# Side-chain swaps in a minibinder for the copper chaperone PCu(A)C

The target is the copper chaperone PCu(A)C from Acetobacteraceae, or possibly one domain of it.

Target sequence: MNRTGRNSLTIAALLIGLGLESAAATDSGVAPPPLSLKSITINDAALHTRYREAPFAFGTFSLSNHGVTDMLLRGITSPGCNSVTSNRNSQVAIQSPRQTYDIFQRMAVPHEGTLVFPTSGYHLICHGLKVPYQAGSKLDFTFHFQDVGDVTASFVMQPIVEEKHVGP

Starting minibinder, 86 residues: MPPARARYSLTADGRRYEADIGRDKGPGHVVVAREVDQPDPGYNYFLKIEKVLSPDIILATLYERDPPGRIRKTRVRLTRIADLPD

Predicted starting complex, target first:
């Protein structure tokens, strides 16, 4: 008789205390964004074009991964573009009609690494620009990273500077 | 006067690669590489510069994506093979 009464009270108190206290002691604050996305910065993001009514624009930027985990970029999109690609694939000739050579579709973004996309190198192309090109205006571009999510950066439209000479 | 850009060669896993690297690039910068003998038009290769030993010798990590979503890394030594115009 004595075992059942005392054991029942002790078991009930322990079960309630352990379950409730453990769950209540857990930090239930808002989950922070994934650490790998917070480690991504997109800097000096700018759009350029050769003339006002061009059906395209090109983008320059730098992309840094300040984290400890390598990331994989799978593509870039914008609501203001019909499509977004690089200006060239790798340093080899383009051979695929599906544009599988676009570097942004399969781009490693190494930990503690910086990729720079200048005017005179690889850069972003907005095909089929859907908004008027206006210096100082912004267009958002979304960078899609495999398994971790999206990073959106605002690209600022630059004043049009027409090049008169065959350049670099 | 030193060239603004140079072409480098490397070998990894029996494959030959080349990359064009400007003088403005240093440790932490990532550049595009191409496989010389059998380029794969569906894949890009990337080199993270780890250390510049001299204008002729760069230590780097070659990155490539393996299916399904793994990133393969190989430590490599880049040797300058040509000077490039600006």
């Amino acid at each position: 008789m004595n075992r059942t009464g005392r054991n029942s009270l002790t078991i009930a108190a322990l079960l309630i205390g352990l379950g409730l206290e453990s769950a209540a002691a857990t930090d239930s604050g808002v989950a922070p964004p994934p650490l790998s996305l917070k480690s991504i910065t997109i800097n000096d993001a700018a759009l350029h074009t050769r003339y006002r009514e061009a059906p395209f624009a090109f983008g320059t930027f730098s992309l840094s991964n300040h984290g400890v985990t390598d990331m994989l970029l799978r593509g870039i999109t914008s609501p203001g573009c019909n499509s977004v690609t690089s200006n060239r694939n790798s340093q080899v000739a383009i051979q695929s009609p599906r544009q599988t050579y676009d570097i942004f579709q399969r781009m490693a973004v190494p930990h503690e690494g910086t990729l720079v996309f200048p005017t005179s190198g690889y850069h972003l192309i907005c095909h089929g620009l859907k908004v008027p090109y206006q210096a100082g205006s912004k267009l958002d571009f979304t960078f899609h990273f495999q398994d971790v999510g999206d990073v959106t950066a605002s690209f600022v439209m630059q004043p049009i500077v027409e090049e008169k000479h065959v350049g670099p | 006067m030193p060239p603004a850009r140079a072409r480098y060669s490397l070998t990894a896993d029996g494959r030959r690669y080349e990359a064009d690297i400007g003088r403005d690039k240093g440790p932490g910068h990532v550049v595009v590489a191409r496989e010389v003998d059998q380029p794969d038009p569906g894949y890009n290769y990337f080199l993270k510069i780890e250390k510049v030993l001299s204008p002729d010798i760069i230590l780097a990590t070659l990155y490539e994506r393996d299916p399904p979503g793994r990133i393969r890394k190989t430590r490599v030594r880049l040797t300058r093979i040509a000077d490039l115009p600006d």

The site on the target includes strand residues Leu72, Met107, Ala108, Thr114 and Leu115, along with loops carrying Asp70, Ser90, Gln91, Arg106 and Pro110. Every structure and binding outcome here is computed rather than measured. Each mutant is built from the best binder so far, called the reference, and compared with it.

## 1. What does changing phenylalanine 46 to leucine do?

The mutant is a better predicted binder and becomes the reference. On binder strand 4, the ring lies against target Met107 and Ala108, whereas leucine only grazes Ala108 and Leu115. The binder shifts and gains hydrogen bonds to target Arg88 and Tyr122, so less bulk may let it settle more comfortably.

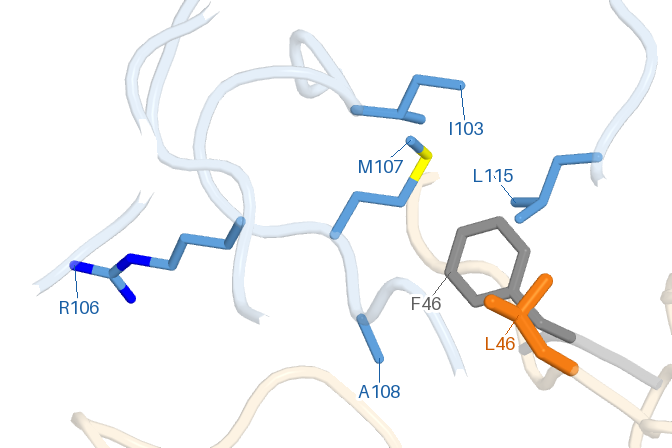
Phenylalanine 46 (gray) to leucine (orange), with target Met107, Ala108 and Leu115 in blue. These views use one predicted model apiece and draw its polar contacts as dashes; the description keeps to bonds found in a majority of the models.

## 2. What about arginine 65 to lysine, isoleucine 71 to leucine and lysine 73 to arginine?

Together they are predicted to be harmful. Binder position 73 keeps its salt bridge to target Asp70, but position 71 loses target Met71 and Leu72, and both newly gained hydrogen bonds disappear. Even conservative swaps can move a binder.

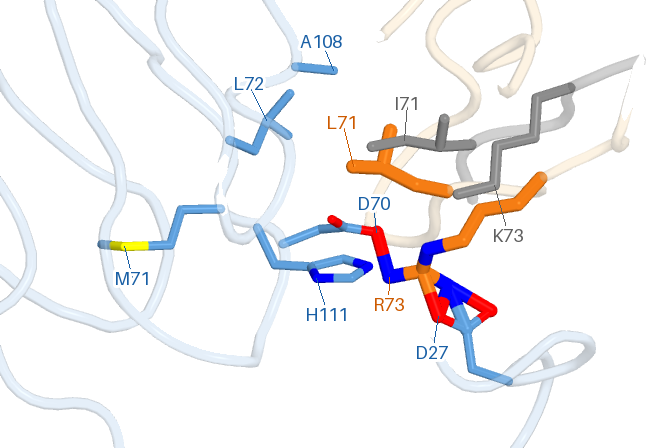
Isoleucine 71 to leucine and lysine 73 to arginine, with target Asp70, Met71 and Leu72.

## 3. How does tyrosine 63 to lysine fare?

It gives a far poorer predicted binder that cannot be placed reliably. On binder strand 5, tyrosine hydrogen-bonds to target Asp70 and rests against Ala108 and Pro110. Lysine could complement the aspartate's charge, but probably cannot replace the ring's broad packing surface.

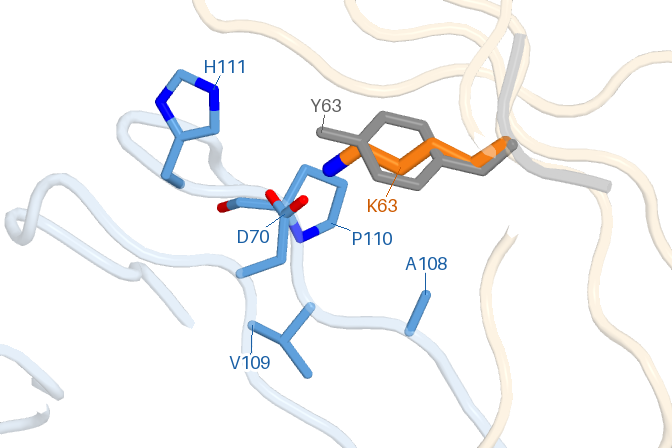
Tyrosine 63 to lysine, overlaid on the reference pose, with target Asp70, Ala108 and Pro110.

## 4. What follows from aspartate 66 to histidine and isoleucine 71 to valine?

The pair is predicted to be helpful and is carried forward. Binder position 66 trades a salt bridge with target Arg106 for hydrogen bonds to that residue's backbone and Ser90, plus packing against Val92, Tyr101 and Ile103. The smaller valine retains only target Asp70. Histidine's wider reach may explain the gain, but neither swap is tested alone.

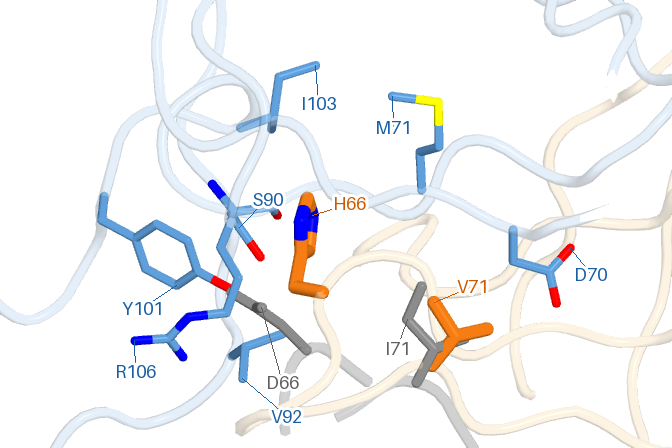
Aspartate 66 to histidine and isoleucine 71 to valine, with target Asp70, Ser90 and Arg106.

## 5. What happens on changing leucine 46 back to phenylalanine?

The result is a poorer predicted binder, so leucine stays. Leucine now touches target Pro110, while the ring meets Met107 and Leu115 in a shifted pose. This again suggests that the spot suits a smaller hydrophobic side chain.

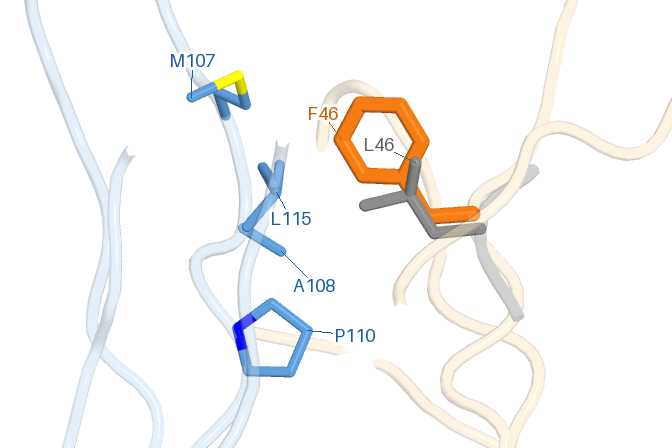
Leucine 46 to phenylalanine, with target Met107, Pro110 and Leu115.

## 6. What do leucine 10 to phenylalanine, arginine 65 to valine and histidine 66 to aspartate do?

This set is predicted to be harmful. Valine reaches target Leu72 and Arg106, but a backbone hydrogen bond to Ala108 goes, as do all the histidine's contacts. Binder position 10 makes no lasting contact in either form.

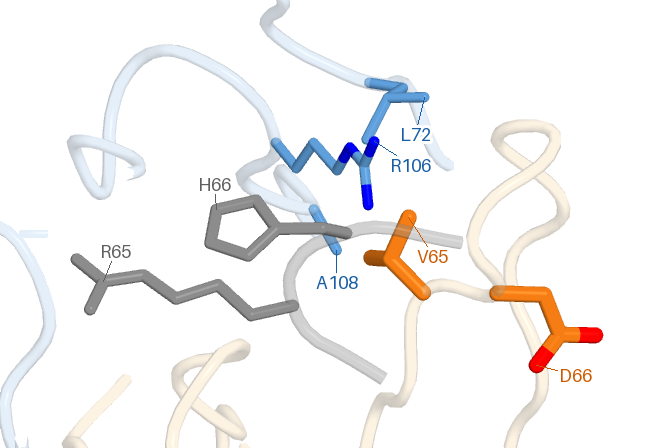
Arginine 65 to valine and histidine 66 to aspartate, overlaid on the mutant pose, with target Leu72, Arg106 and Ala108.

## 7. What about glycine 28 to serine, lysine 48 to histidine and tyrosine 63 to histidine?

The mutant is a much poorer predicted binder, with no dependable placement. In the reference, the glycine pairs backbones with target Thr114, the lysine hydrogen-bonds to the backbone of target His111, and the tyrosine to target Asp70. With three anchors altered, the blame cannot be apportioned.

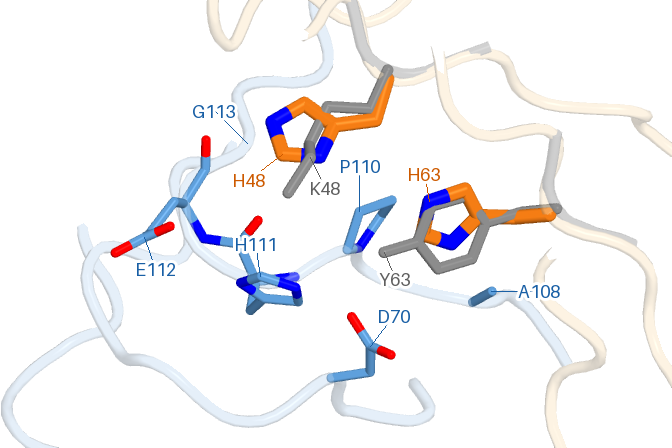
Lysine 48 and tyrosine 63 to histidine, overlaid on the reference pose, with target Asp70, Pro110 and His111.

## 8. How do histidine 29 to leucine and proline 67 to isoleucine fare?

They make a poorer predicted binder. Binder position 29 skims target Thr114 either way, while position 67 loses target Leu72. Neighbouring binder residues lose hydrogen bonds to target Arg106 and Ala108, perhaps because the rigid proline shapes this loop.

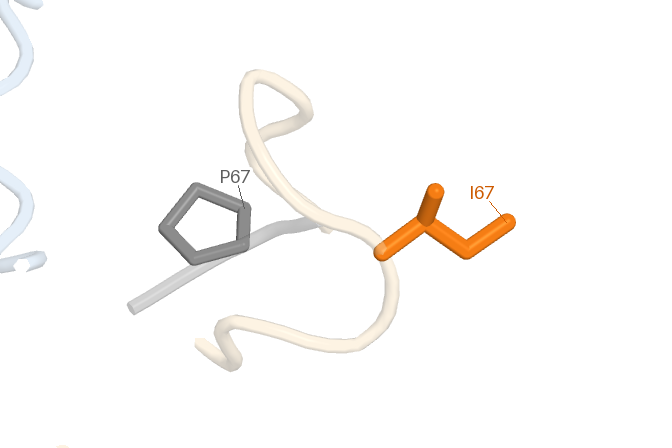
Proline 67 to isoleucine, overlaid on the mutant pose, with no target residue near enough to draw.

## 9. What comes of valine 30 to tyrosine, lysine 48 to arginine and tyrosine 63 to phenylalanine?

The combination is predicted to be very harmful and leaves the binder's position uncertain. On binder strand 3, valine nestles among target Pro110, Gly113, Thr114 and Leu115, and the lysine also leans on Pro110. Larger residues may crowd this patch, while phenylalanine lacks the hydroxyl that bonds to target Asp70.

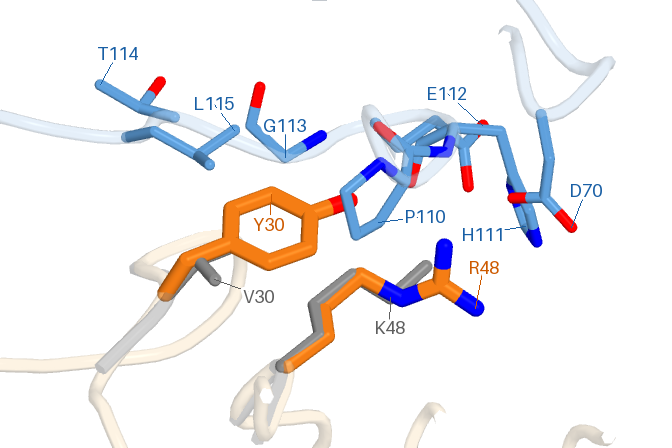
Valine 30 to tyrosine and lysine 48 to arginine, overlaid on the reference pose, with target Pro110, His111 and Thr114.

## 10. What about asparagine 44 to alanine, arginine 65 to valine and histidine 66 to aspartate?

These swaps are predicted to be harmless but no real gain, so the reference stands. Alanine meets target Ile103 and Met107 instead of Val92, and valine meets target Leu72, Arg106 and Ala108. This packing may offset the loss of the histidine's hydrogen bonds.

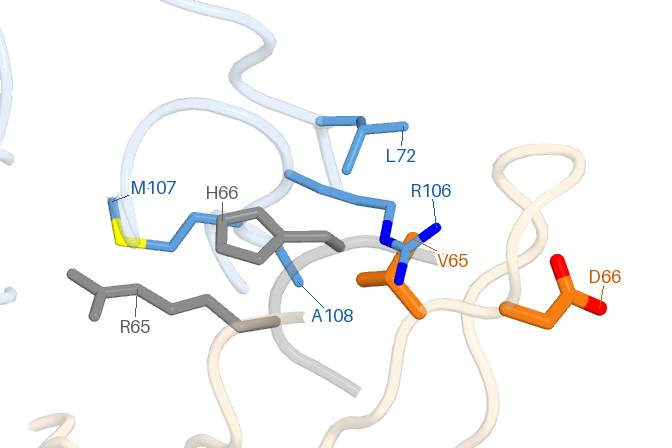
Arginine 65 to valine and histidine 66 to aspartate, overlaid on the mutant pose, with target Leu72, Arg106 and Met107.

## 11. What do aspartate 40 to threonine and arginine 65 to leucine do?

A poorer predicted binder results. Binder position 40 has no stable contact before or after. Leucine touches target Leu72, Arg106 and Met107, but the backbone bond to Ala108 is lost and binder His66 loses contacts, which may outweigh the new packing.

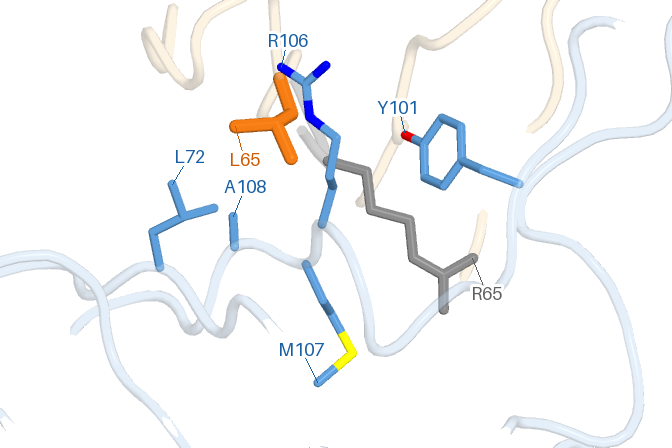
Arginine 65 to leucine, overlaid on the mutant pose, with target Leu72, Arg106 and Met107.

## 12. How do arginine 65 to valine, histidine 66 to aspartate and proline 68 to glutamate fare?

They yield a better predicted binder, the new reference. Valine sits against target Leu72, Arg106 and Ala108, the histidine's network gives way to a backbone hydrogen bond with target Arg106, and binder Ala33 gains one with target Gln91. Only the third swap distinguishes this set from mutants 6 and 10, yet glutamate makes no lasting contact, so its role is unexplained.

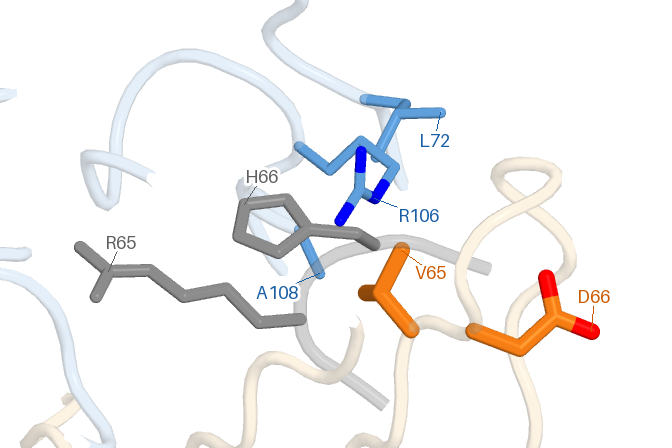
Arginine 65 to valine and histidine 66 to aspartate, overlaid on the mutant pose, with target Leu72, Arg106 and Ala108.

## 13. What follows from tyrosine 43 to threonine and proline 67 to glutamate?

The pair is predicted to be harmful. Both original loop residues only brush the target; threonine loses that touch, while glutamate still skims target Arg106. Two backbone hydrogen bonds to target Gln91 vanish elsewhere, suggesting an indirect effect.

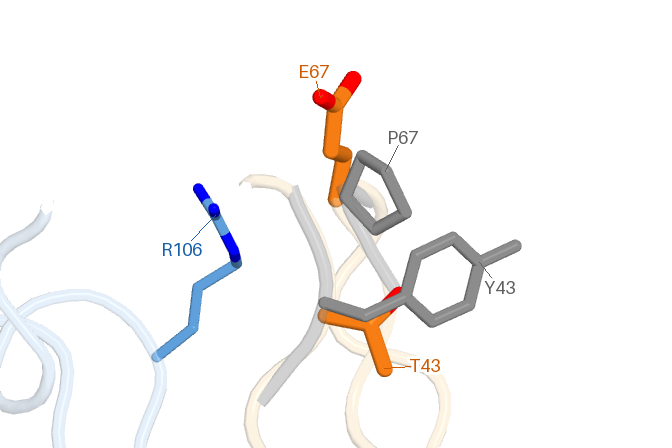
Tyrosine 43 to threonine and proline 67 to glutamate, with target Arg106.

## 14. What does leucine 46 to valine do?

It is predicted to be harmless, roughly matching the reference, and is not kept. Packing moves from target Ala108 and Leu115 to Pro110. Either aliphatic side chain seems to suit this nonpolar patch.

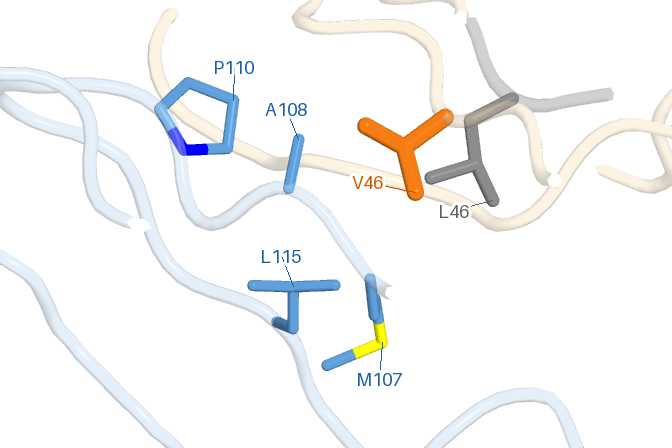
Leucine 46 to valine, with target Ala108, Pro110 and Leu115.

## 15. What about histidine 29 to glutamine, aspartate 66 to glutamate and lysine 73 to tyrosine?

This mutant is a far poorer predicted binder. Tyrosine on binder strand 6 cannot keep the salt bridge to target Asp70, and glutamate loses the backbone bond with target Arg106. Binder position 29 stays peripheral, making those two losses the likelier causes.

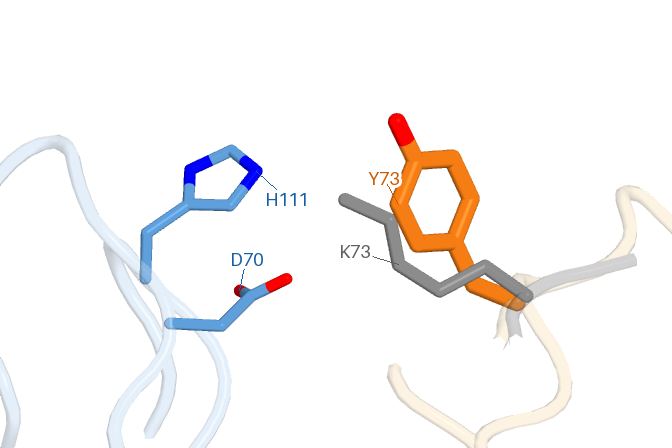
Lysine 73 to tyrosine, with target Asp70 and His111.

## 16. How does glycine 69 to serine fare?

The swap is predicted to be neutral, and the reference is unchanged. Glycine grazes target Leu72 and Arg106, and serine adds only faint contact with Arg74 and Gln146, probably too little to matter.

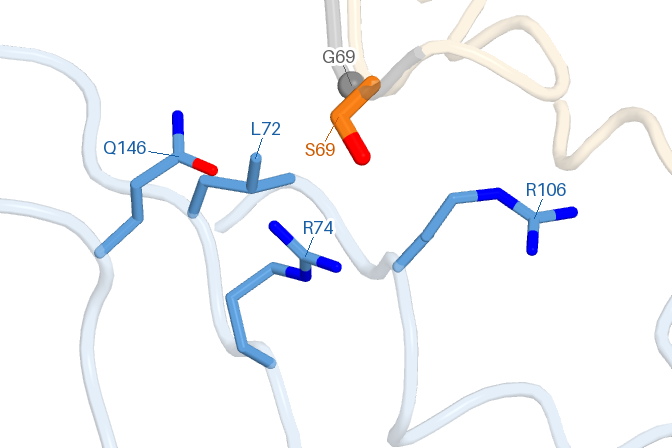
Glycine 69 to serine, with target Leu72, Arg74, Arg106 and Gln146.

## 17. What comes of proline 41 to valine, aspartate 66 to tyrosine and proline 67 to alanine?

They give a poorer predicted binder. Binder position 41 stays marginal, and the backbone bond with target Arg106 passes from binder position 66 to 67. Other hydrogen bonds to target Ser90, Gln91 and Arg106 disappear, possibly because removing prolines loosens the loops.

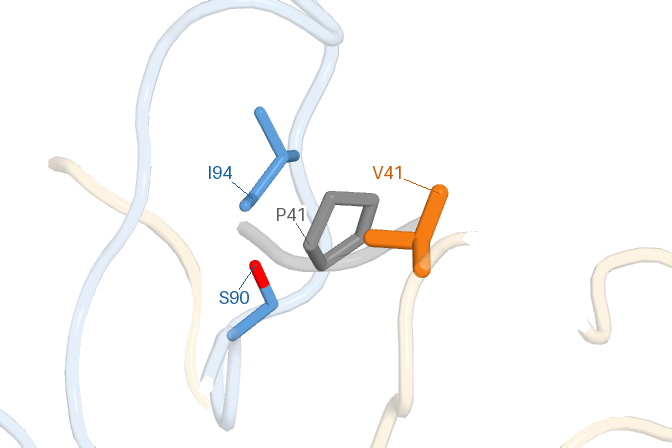
Proline 41 to valine, overlaid on the mutant pose, with target Ser90 and Ile94.

## Which design leads overall?

Mutant 12 does, and it is a far better predicted binder than the start. It carries phenylalanine 46 to leucine, arginine 65 to valine, proline 68 to glutamate and isoleucine 71 to valine.

Final sequence: MPPARARYSLTADGRRYEADIGRDKGPGHVVVAREVDQPDPGYNYLLKIEKVLSPDIILATLYEVDPEGRVRKTRVRLTRIADLPD

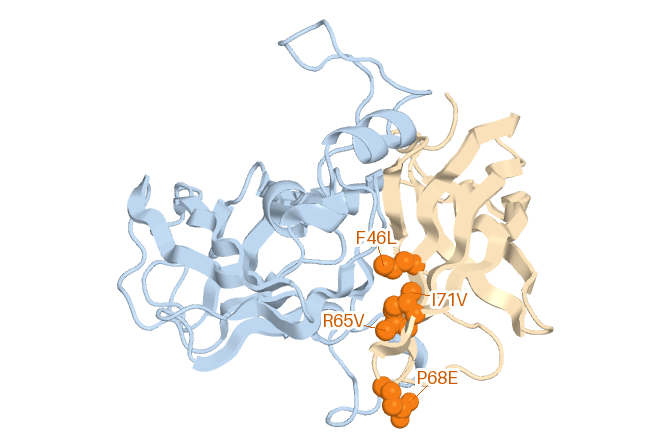
The final complex, with the target pale blue, the binder pale orange and side chains that differ from the start as orange spheres.

## What does this target want from a binder?

The predictions favor a binder strand that pairs backbones with target Thr114 through compact Gly28 and Val30. Binder Lys48 covers target Pro110 and bonds to the His111 backbone. Target Asp70 takes a hydrogen bond from binder Tyr63 and a salt bridge from binder Lys73.

For packing, they favor leucine or valine at binder position 46. Valine at binder position 65 fits against target Leu72, Arg106 and Ala108, though the outcome depends on the accompanying swaps. Hydrogen bonds to target Ser90, Gln91 and Arg106, mostly involving backbone atoms, complete the interface.

They disfavor phenylalanine at binder position 46 and especially lysine at 63. Combined swaps also argue, less directly, against enlarging binder positions 28 and 30, replacing Lys48 or Pro67, or removing the positive charge at 73.